User: The target is a bacterial arginine repressor, possibly just one domain of it.

Target sequence: MCFYAHSYIFIQSDRRSSVLRSRRLALLAQLLGEHRYSSQEELVRALARTGAAVTQATLSRDLRSLGVGKRPDASGHPVYELPGPAIESLDRERQMLDLKTFVNEVRVAQNLVVVKTPPGHGSAVARAIDLMDFTGAVGSVAGDDTVLVVTEDLSAARRFRRRLDGIAGSLAGSAK

Starting minibinder: DDEDDDERFFRRIIRWADGALSRGKGGQISRRVYRFLPKALRDLKAELRVDERLLEADDRFDRRRRRRRR

Folding the sequences together gives this model.
């Protein structure tokens, strides 16, 4: 029973419609992050099972409020998907693990930071770097085993490398 | 000789990045990266050219010391 979390208290006050809506939206976001749904009817049933019954009209407005869209899965079936901001909070720990696991080498030249990864992991590491939201990082270019991070200047590049070395080195404290 | 290894590494990165700029025009590279990356590459190329001038030789390299580009 996922609704036993202390942050999901049912509130009956009519003057509190914005509070009730906020709690309902949080529950809906949690369901979408944990499960796959292809229809509004499935979502209405899932909300009802957790104690937050709503009409399809209310659900439709809630989905618009969250920016939820439909995208095809691997089989081509459309499923509801949370936008990046809601997913970002759920995935932060995984992305830190990606930085710890797949950063093989970090080198600096001018305002460029070159990050080497295992083959096939450049895009995942680049995504993790983007989610760090490091001040002074302009952006990155990803290849198969390389991420090139562009910074505003050499000072930012050195700070960024130091941050990455701290993350990647925390596994053993030694060179890979 | 560690500085030669660094130069080979960054020359390879320069080639890769120049290729990515050519392929990524119009979508693969964010507009901010597209603005900053060319300058950063020019500055790195200039640093390598200084090393290249010091090692200019008229014969072809067949080993590492010849492959210092210099």
């Amino acid at each position: 029973m996922c609704f036993y979390a202390h942050s999901y208290i049912f509130i009956q006050s009519d003057r509190r419609s914005s509070v009730l809506r906020s709690r309902r939206l949080a529950l809906l976001a949690q369901l979408l992050g944990e499960h796959r749904y292809s229809s509004q009817e499935e979502l209405v049933r899932a909300l009802a099972r957790t104690g937050a019954a709503v009409t399809q009209a209310t659900l439709s407005r809630d989905l618009r409020s969250l920016g939820v869209g439909k995208r095809p899965d691997a089989s081509g079936h459309p499923v509801y998907e949370l936008p990046g901001p809601a997913i970002e909070s759920l995935d932060r720990e995984r992305q830190m693990l990606d930085l710890k696991t797949f950063v093989n080498e970090v080198r600096v030249a001018q305002n460029l930071v070159v990050v080497k990864t295992p083959p096939g992991h450049g895009s995942a590491v680049a995504r993790a770097i983007d989610l760090m939201d490091f001040t002074g990082a302009v952006g990155s270019v990803a290849g198969d085993d390389t991420v090139l991070v562009v910074t505003e200047d050499l000072s930012a590049a050195r700070r960024f490398r130091r941050r990455l070395d701290g993350i990647a080195g925390s596994l053993a404290g030694s060179a890979k | 000789d560690d500085e030669d290894d660094d130069e080979r590494f960054f020359r390879r990165i320069i080639r890769w990045a120049d290729g990515a700029l050519s392929r990524g025009k119009g979508g693969q590279i964010s507009r901010r990266v597209y603005r900053f990356l060319p300058k950063a590459l020019r500055d790195l190329k200039a640093e390598l050219r200084v090393d290249e001038r010091l090692l200019e030789a008229d014969d072809r390299f067949d080993r590492r010391r010849r492959r210092r580009r210099r």

All structures and outcomes here come from computed comparisons, not measurements.

In round one, does the binder mutation A57G gain or lose affinity?

Model: It is predicted to lose affinity. Neither version has a reliably placed binder, so contacts offer no explanation. Position 57 is in helix 2, which flexible glycine may destabilize.

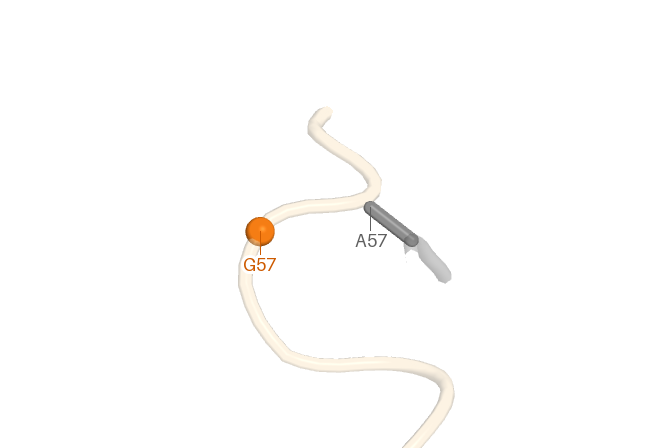
A57G, with no target residue close enough to draw; close-ups show old side chains in gray, new ones in orange and target residues in blue. Throughout, dashed lines are the polar contacts of just the one model drawn; the text goes by what most predictions agree on, which may be fewer bonds.

User: Were the binder to carry D5R, how would it fare?

Model: Likely worse than the starting design. This reverses a charge in helix 1, but the binder's placement remains uncertain and the cause is unclear.

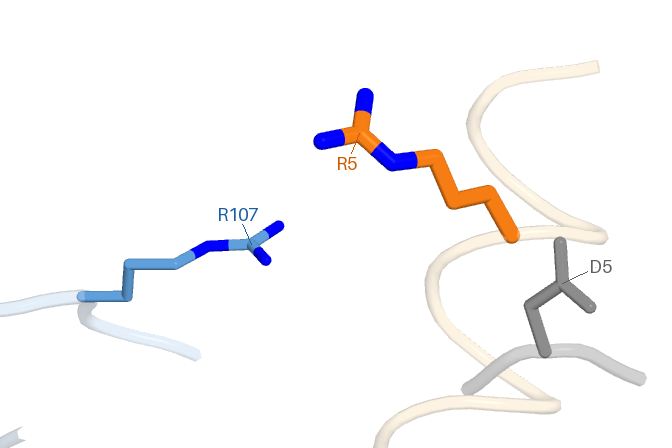
D5R, shown with target R107.

User: How does L37F stack up against the starting design?

Model: Behind it, in the predictions. A larger, aromatic side chain in helix 2 still gives no dependable binding arrangement to interpret.

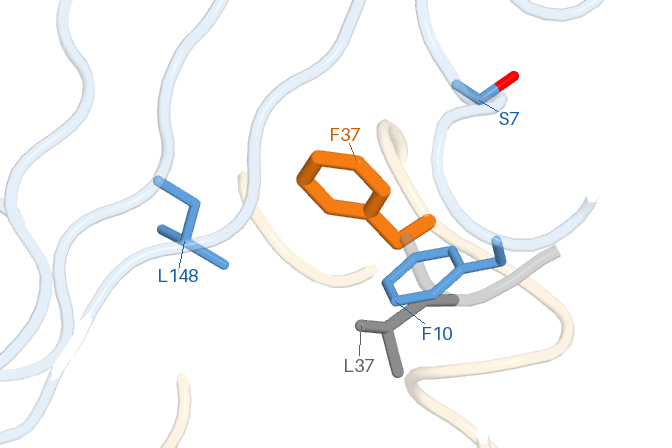
L37F, shown with target S7, F10 and L148.

User: True or false: L37M would boost affinity.

Model: False; predicted affinity goes down. Flexible methionine settles the binder's placement no more than phenylalanine does, so L37 stays.

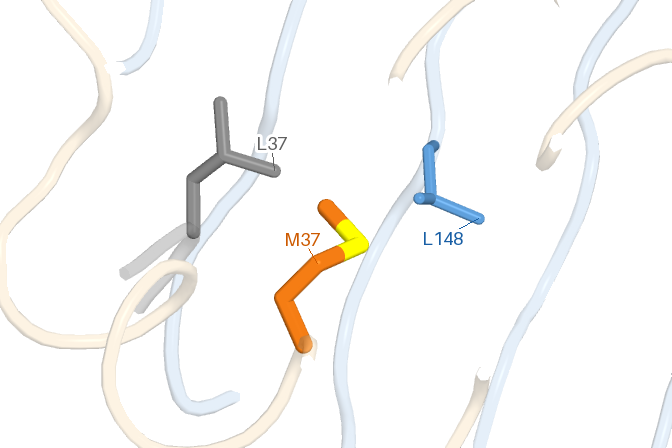
L37M, shown with target L148.

User: Does D6R gain or lose affinity?

Model: It gains a great deal of predicted affinity and becomes the best design so far. With D6 in helix 1, the binder has no clear placement. With R6 it settles onto the target, hydrogen bonding to the backbone of strand residue V108. Arginine's reach and hydrogen bond donors plausibly help, as may removing a negative charge.

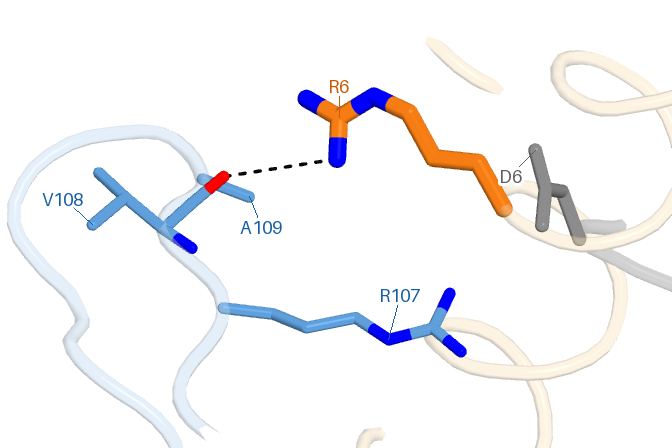
D6R, shown with target R107, V108 and A109.

User: How would that design fare with A40G added?

Model: Likely far worse. A40 in helix 2 rests against target L112, and with glycine the binder loses its defined placement. The missing methyl group probably costs both a hydrophobic contact and some helix stability.

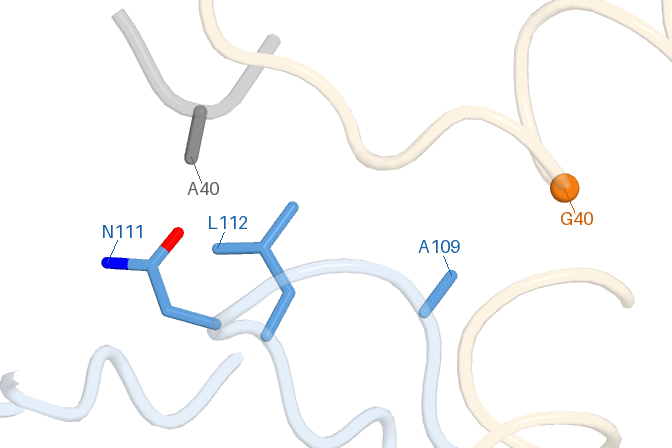
A40G, shown with target A109, N111 and L112.

User: How do V33M and L54E together stack up against the best design so far?

Model: Ahead of it in the predictions, so both carry forward. Both lie in helix 2. V33 touches target V138 and G139, while the longer M33 also reaches F10, Q12, S140 and V150, although binder L37 loses its contact with target L148. Position 54 makes no lasting target contact either way. Methionine covering more of the target's strands is a plausible explanation, but neither mutation is tested alone.

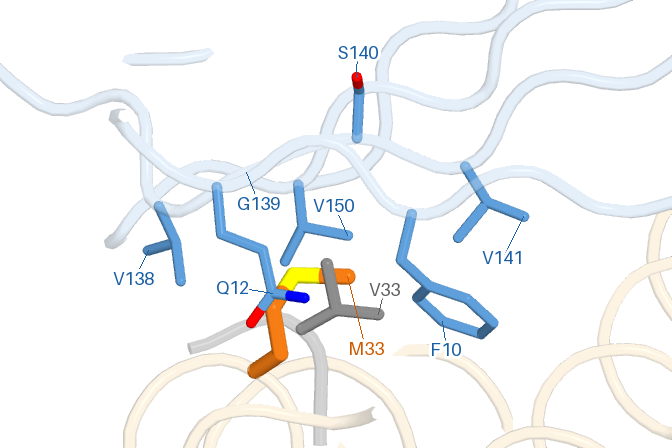
V33M, shown with target F10, Q12, V138, G139, S140, V141 and V150.

User: True or false: A17G with R32H would boost affinity.

Model: False; predicted affinity falls sharply. A17 in helix 1 only grazes target L148, while R32 in helix 2 lies against target V138 and forms a salt bridge with E152. The variant has no reliable placement. Shorter, mostly neutral histidine is a poor partner for glutamate, and glycine may loosen the helix, so either could be responsible.

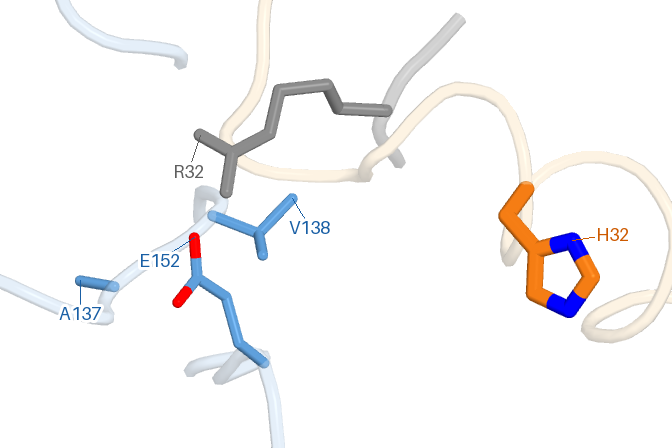
R32H, shown with target A137, V138 and E152.

User: Does the pair L37S and L44V gain or lose affinity?

Model: It loses a lot of predicted affinity. These helix 2 leucines cover hydrophobic spots, L37 at target V150 and L44 at target A109, and without them the binder's placement becomes uncertain. Serine is small and polar, while valine is shorter and less suited to helices. Their separate effects are unknown.

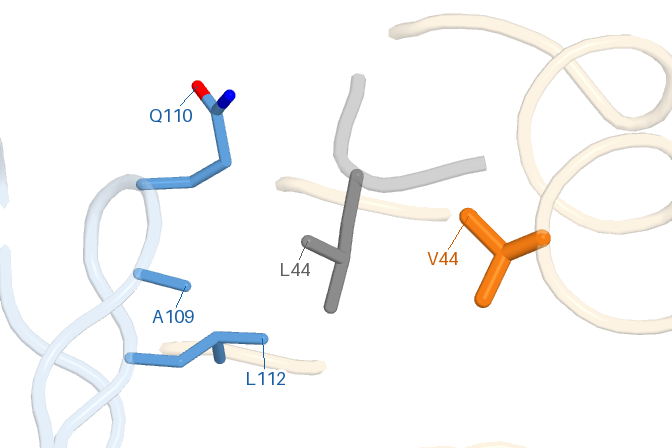
L44V, shown with target A109, Q110 and L112.

User: Were the binder to carry E47W, how would it fare?

Model: Likely far worse than the best design so far. E47 in helix 2 hydrogen bonds to Q110 in a target loop, and with tryptophan no clear complex emerges. The bulky ring cannot accept hydrogen bonds as a carboxylate does, which may explain the loss.

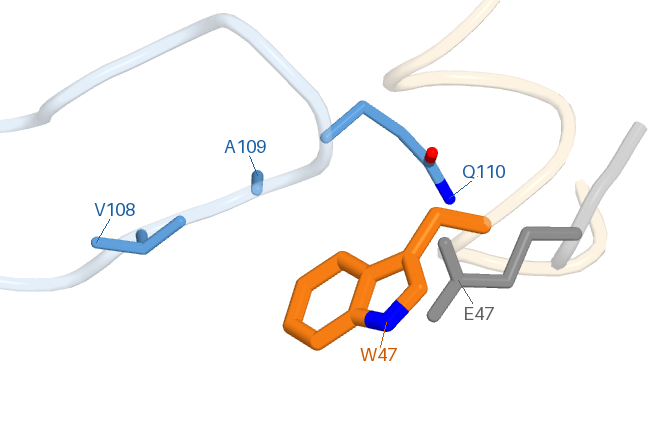
E47W, shown with target V108, A109 and Q110.

User: How does F9L stack up?

Model: Far behind in predicted binding. F9 in helix 1 lies against target R107, V114 and K116, whereas the leucine variant has no dependable placement. A flat aromatic ring probably suits the valine and the long stems of those basic residues better than a smaller, branched side chain.

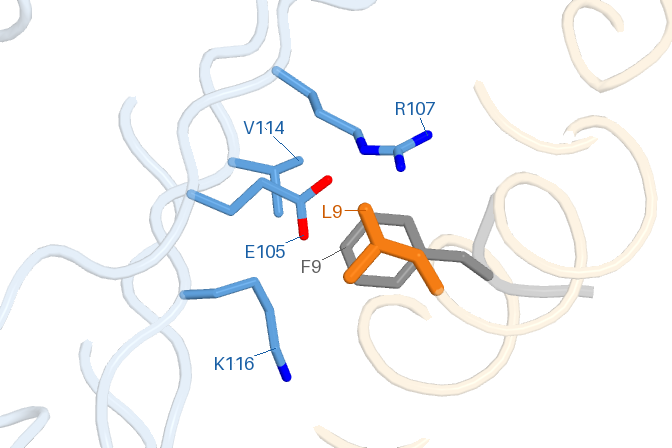
F9L, shown with target E105, R107, V114 and K116.

User: True or false: Q28G would boost affinity.

Model: True, predicted affinity goes up, making this the best design so far. This loop position hydrogen bonds to target Q12 through the backbone both before and after, so the bond does not need glutamine's side chain. Nearby, binder R23 gains a contact with target A5, and binder I29 with target F3. Glycine may let the loop bend so that these neighbors fit more closely.

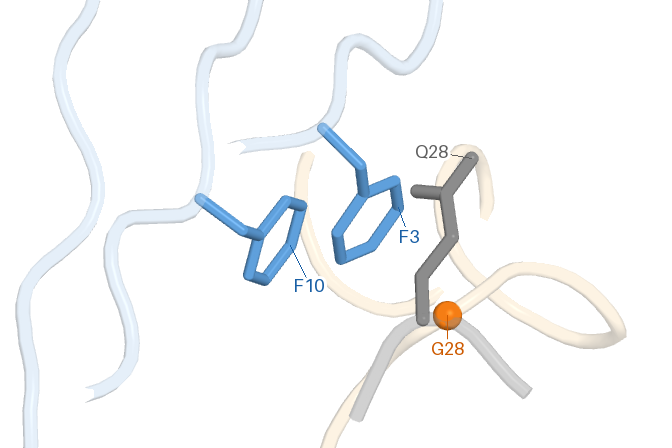
Q28G, shown with target F3 and F10.

User: Does W16F with M33Y gain or lose affinity?

Model: It is predicted to lose heavily. W16 in helix 1 sits among target Y8, V141, A142, T146 and L148, with a backbone hydrogen bond involving Y8. M33 touches target F10, Q12, V138, G139 and V150. After both swaps, the binder's placement is uncertain. Phenylalanine may underfill the first site and rigid tyrosine may crowd the second, but this round cannot separate them.

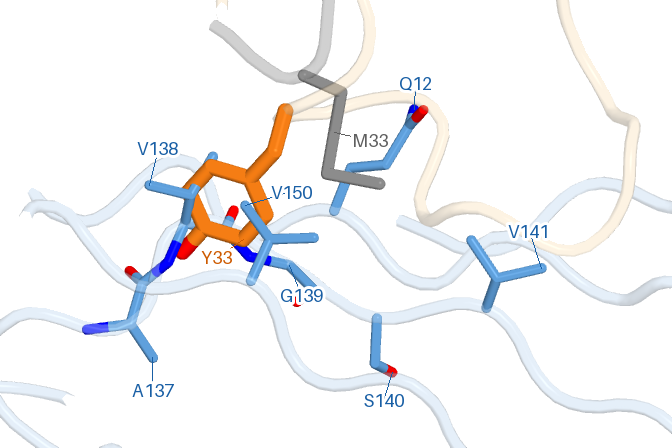
M33Y, shown with target Q12, A137, V138, G139, S140, V141 and V150.

User: How would the binder fare with R63D?

Model: Likely on par with the best design so far, which keeps R63. Neither residue at this helix 3 position holds a contact with the target, which presumably makes the charge reversal tolerable.

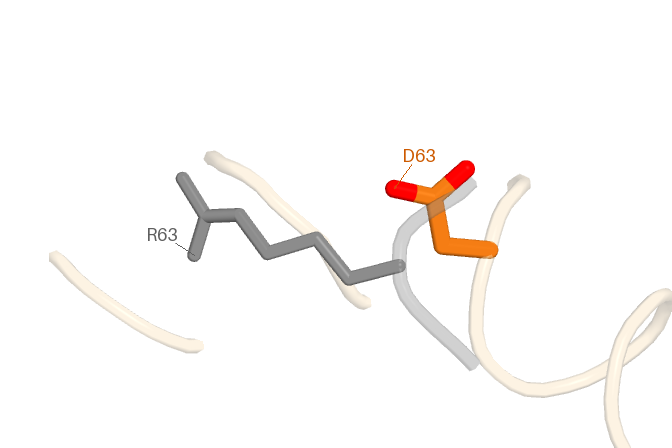
R63D, with no target residue close enough to draw.

User: How does R6Y stack up?

Model: Far behind in the predictions. By this stage R6 only brushes target R107, V108 and A109, yet with tyrosine the binder loses its defined placement. Such light contacts do not explain so large a drop. Since aspartate also fares poorly here, arginine's positive charge or flexible reach may matter.

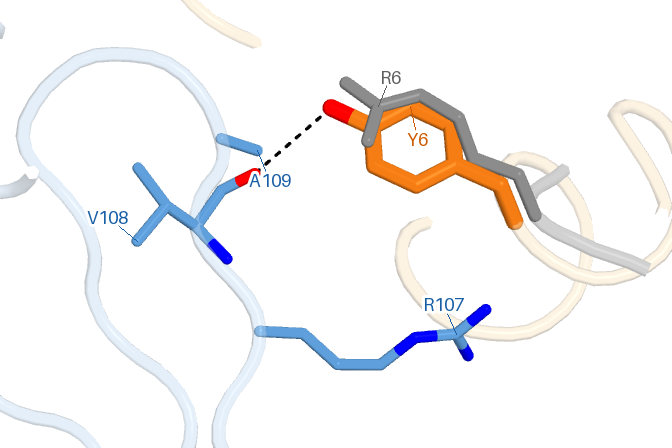
R6Y, shown with target R107, V108 and A109.

User: True or false: R31P would boost affinity.

Model: False; predicted affinity stays about level, and R31 is kept. Neither residue engages the target consistently. Proline often disrupts helices, but this position is near the start of helix 2, where it is more easily accommodated.

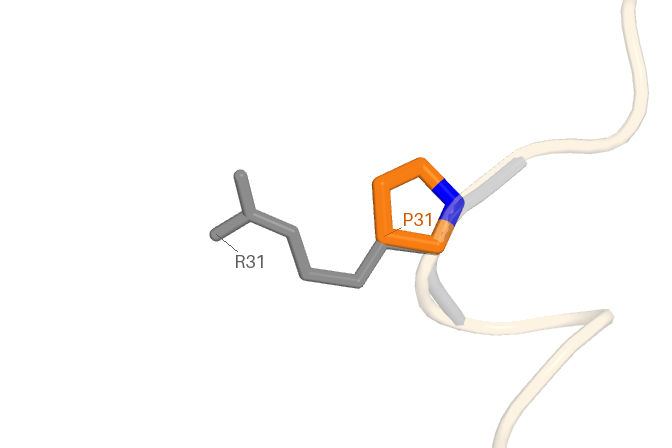
R31P, with no target residue close enough to draw.

User: Which design is best overall, and what does this target want from a binder?

Model: The best carries D6R, V33M, L54E and Q28G. It has a confidently modelled interface and far stronger predicted binding than the start.

Final sequence: DDEDDRERFFRRIIRWADGALSRGKGGGISRRMYRFLPKALRDLKAELRVDERELEADDRFDRRRRRRRR

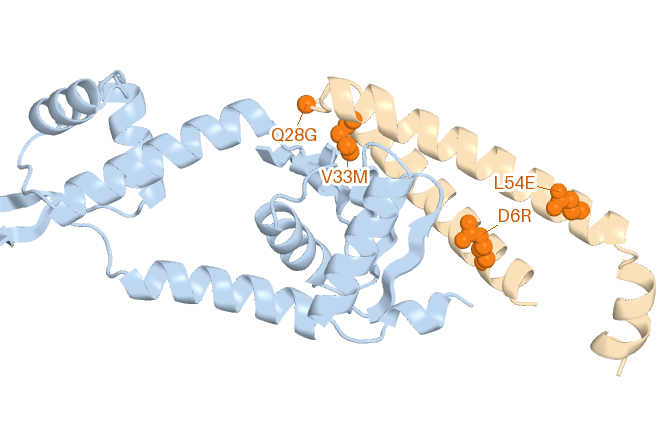
The whole final complex, with the target pale blue, the binder pale orange and side chains that differ from the start as orange spheres.

The predictions favor hydrophobic side chains from two binder helices lying across the target's strands. In helix 1, that means aromatic F9 against target R107, V114 and K116, and large W16 near target Y8 and L148. In helix 2, it means flexible M33 near target F10 and V138, L37 at V150, small A40 at L112 and L44 at A109. Binder F10, I13 and F36 add contacts but are untested.

Around this core, the predictions favor arginine at binder position 6, R32 paired with target E152, E47 bonded to target Q110, and glycine at loop position 28. The evidence for positions 16, 32, 33 and 44 comes only from paired mutations.

Binder positions 31 and 63 tolerate the changes tried. The things to avoid are glycine within the helices, smaller replacements for the hydrophobic contact residues, and aromatic rings in place of R6 or E47.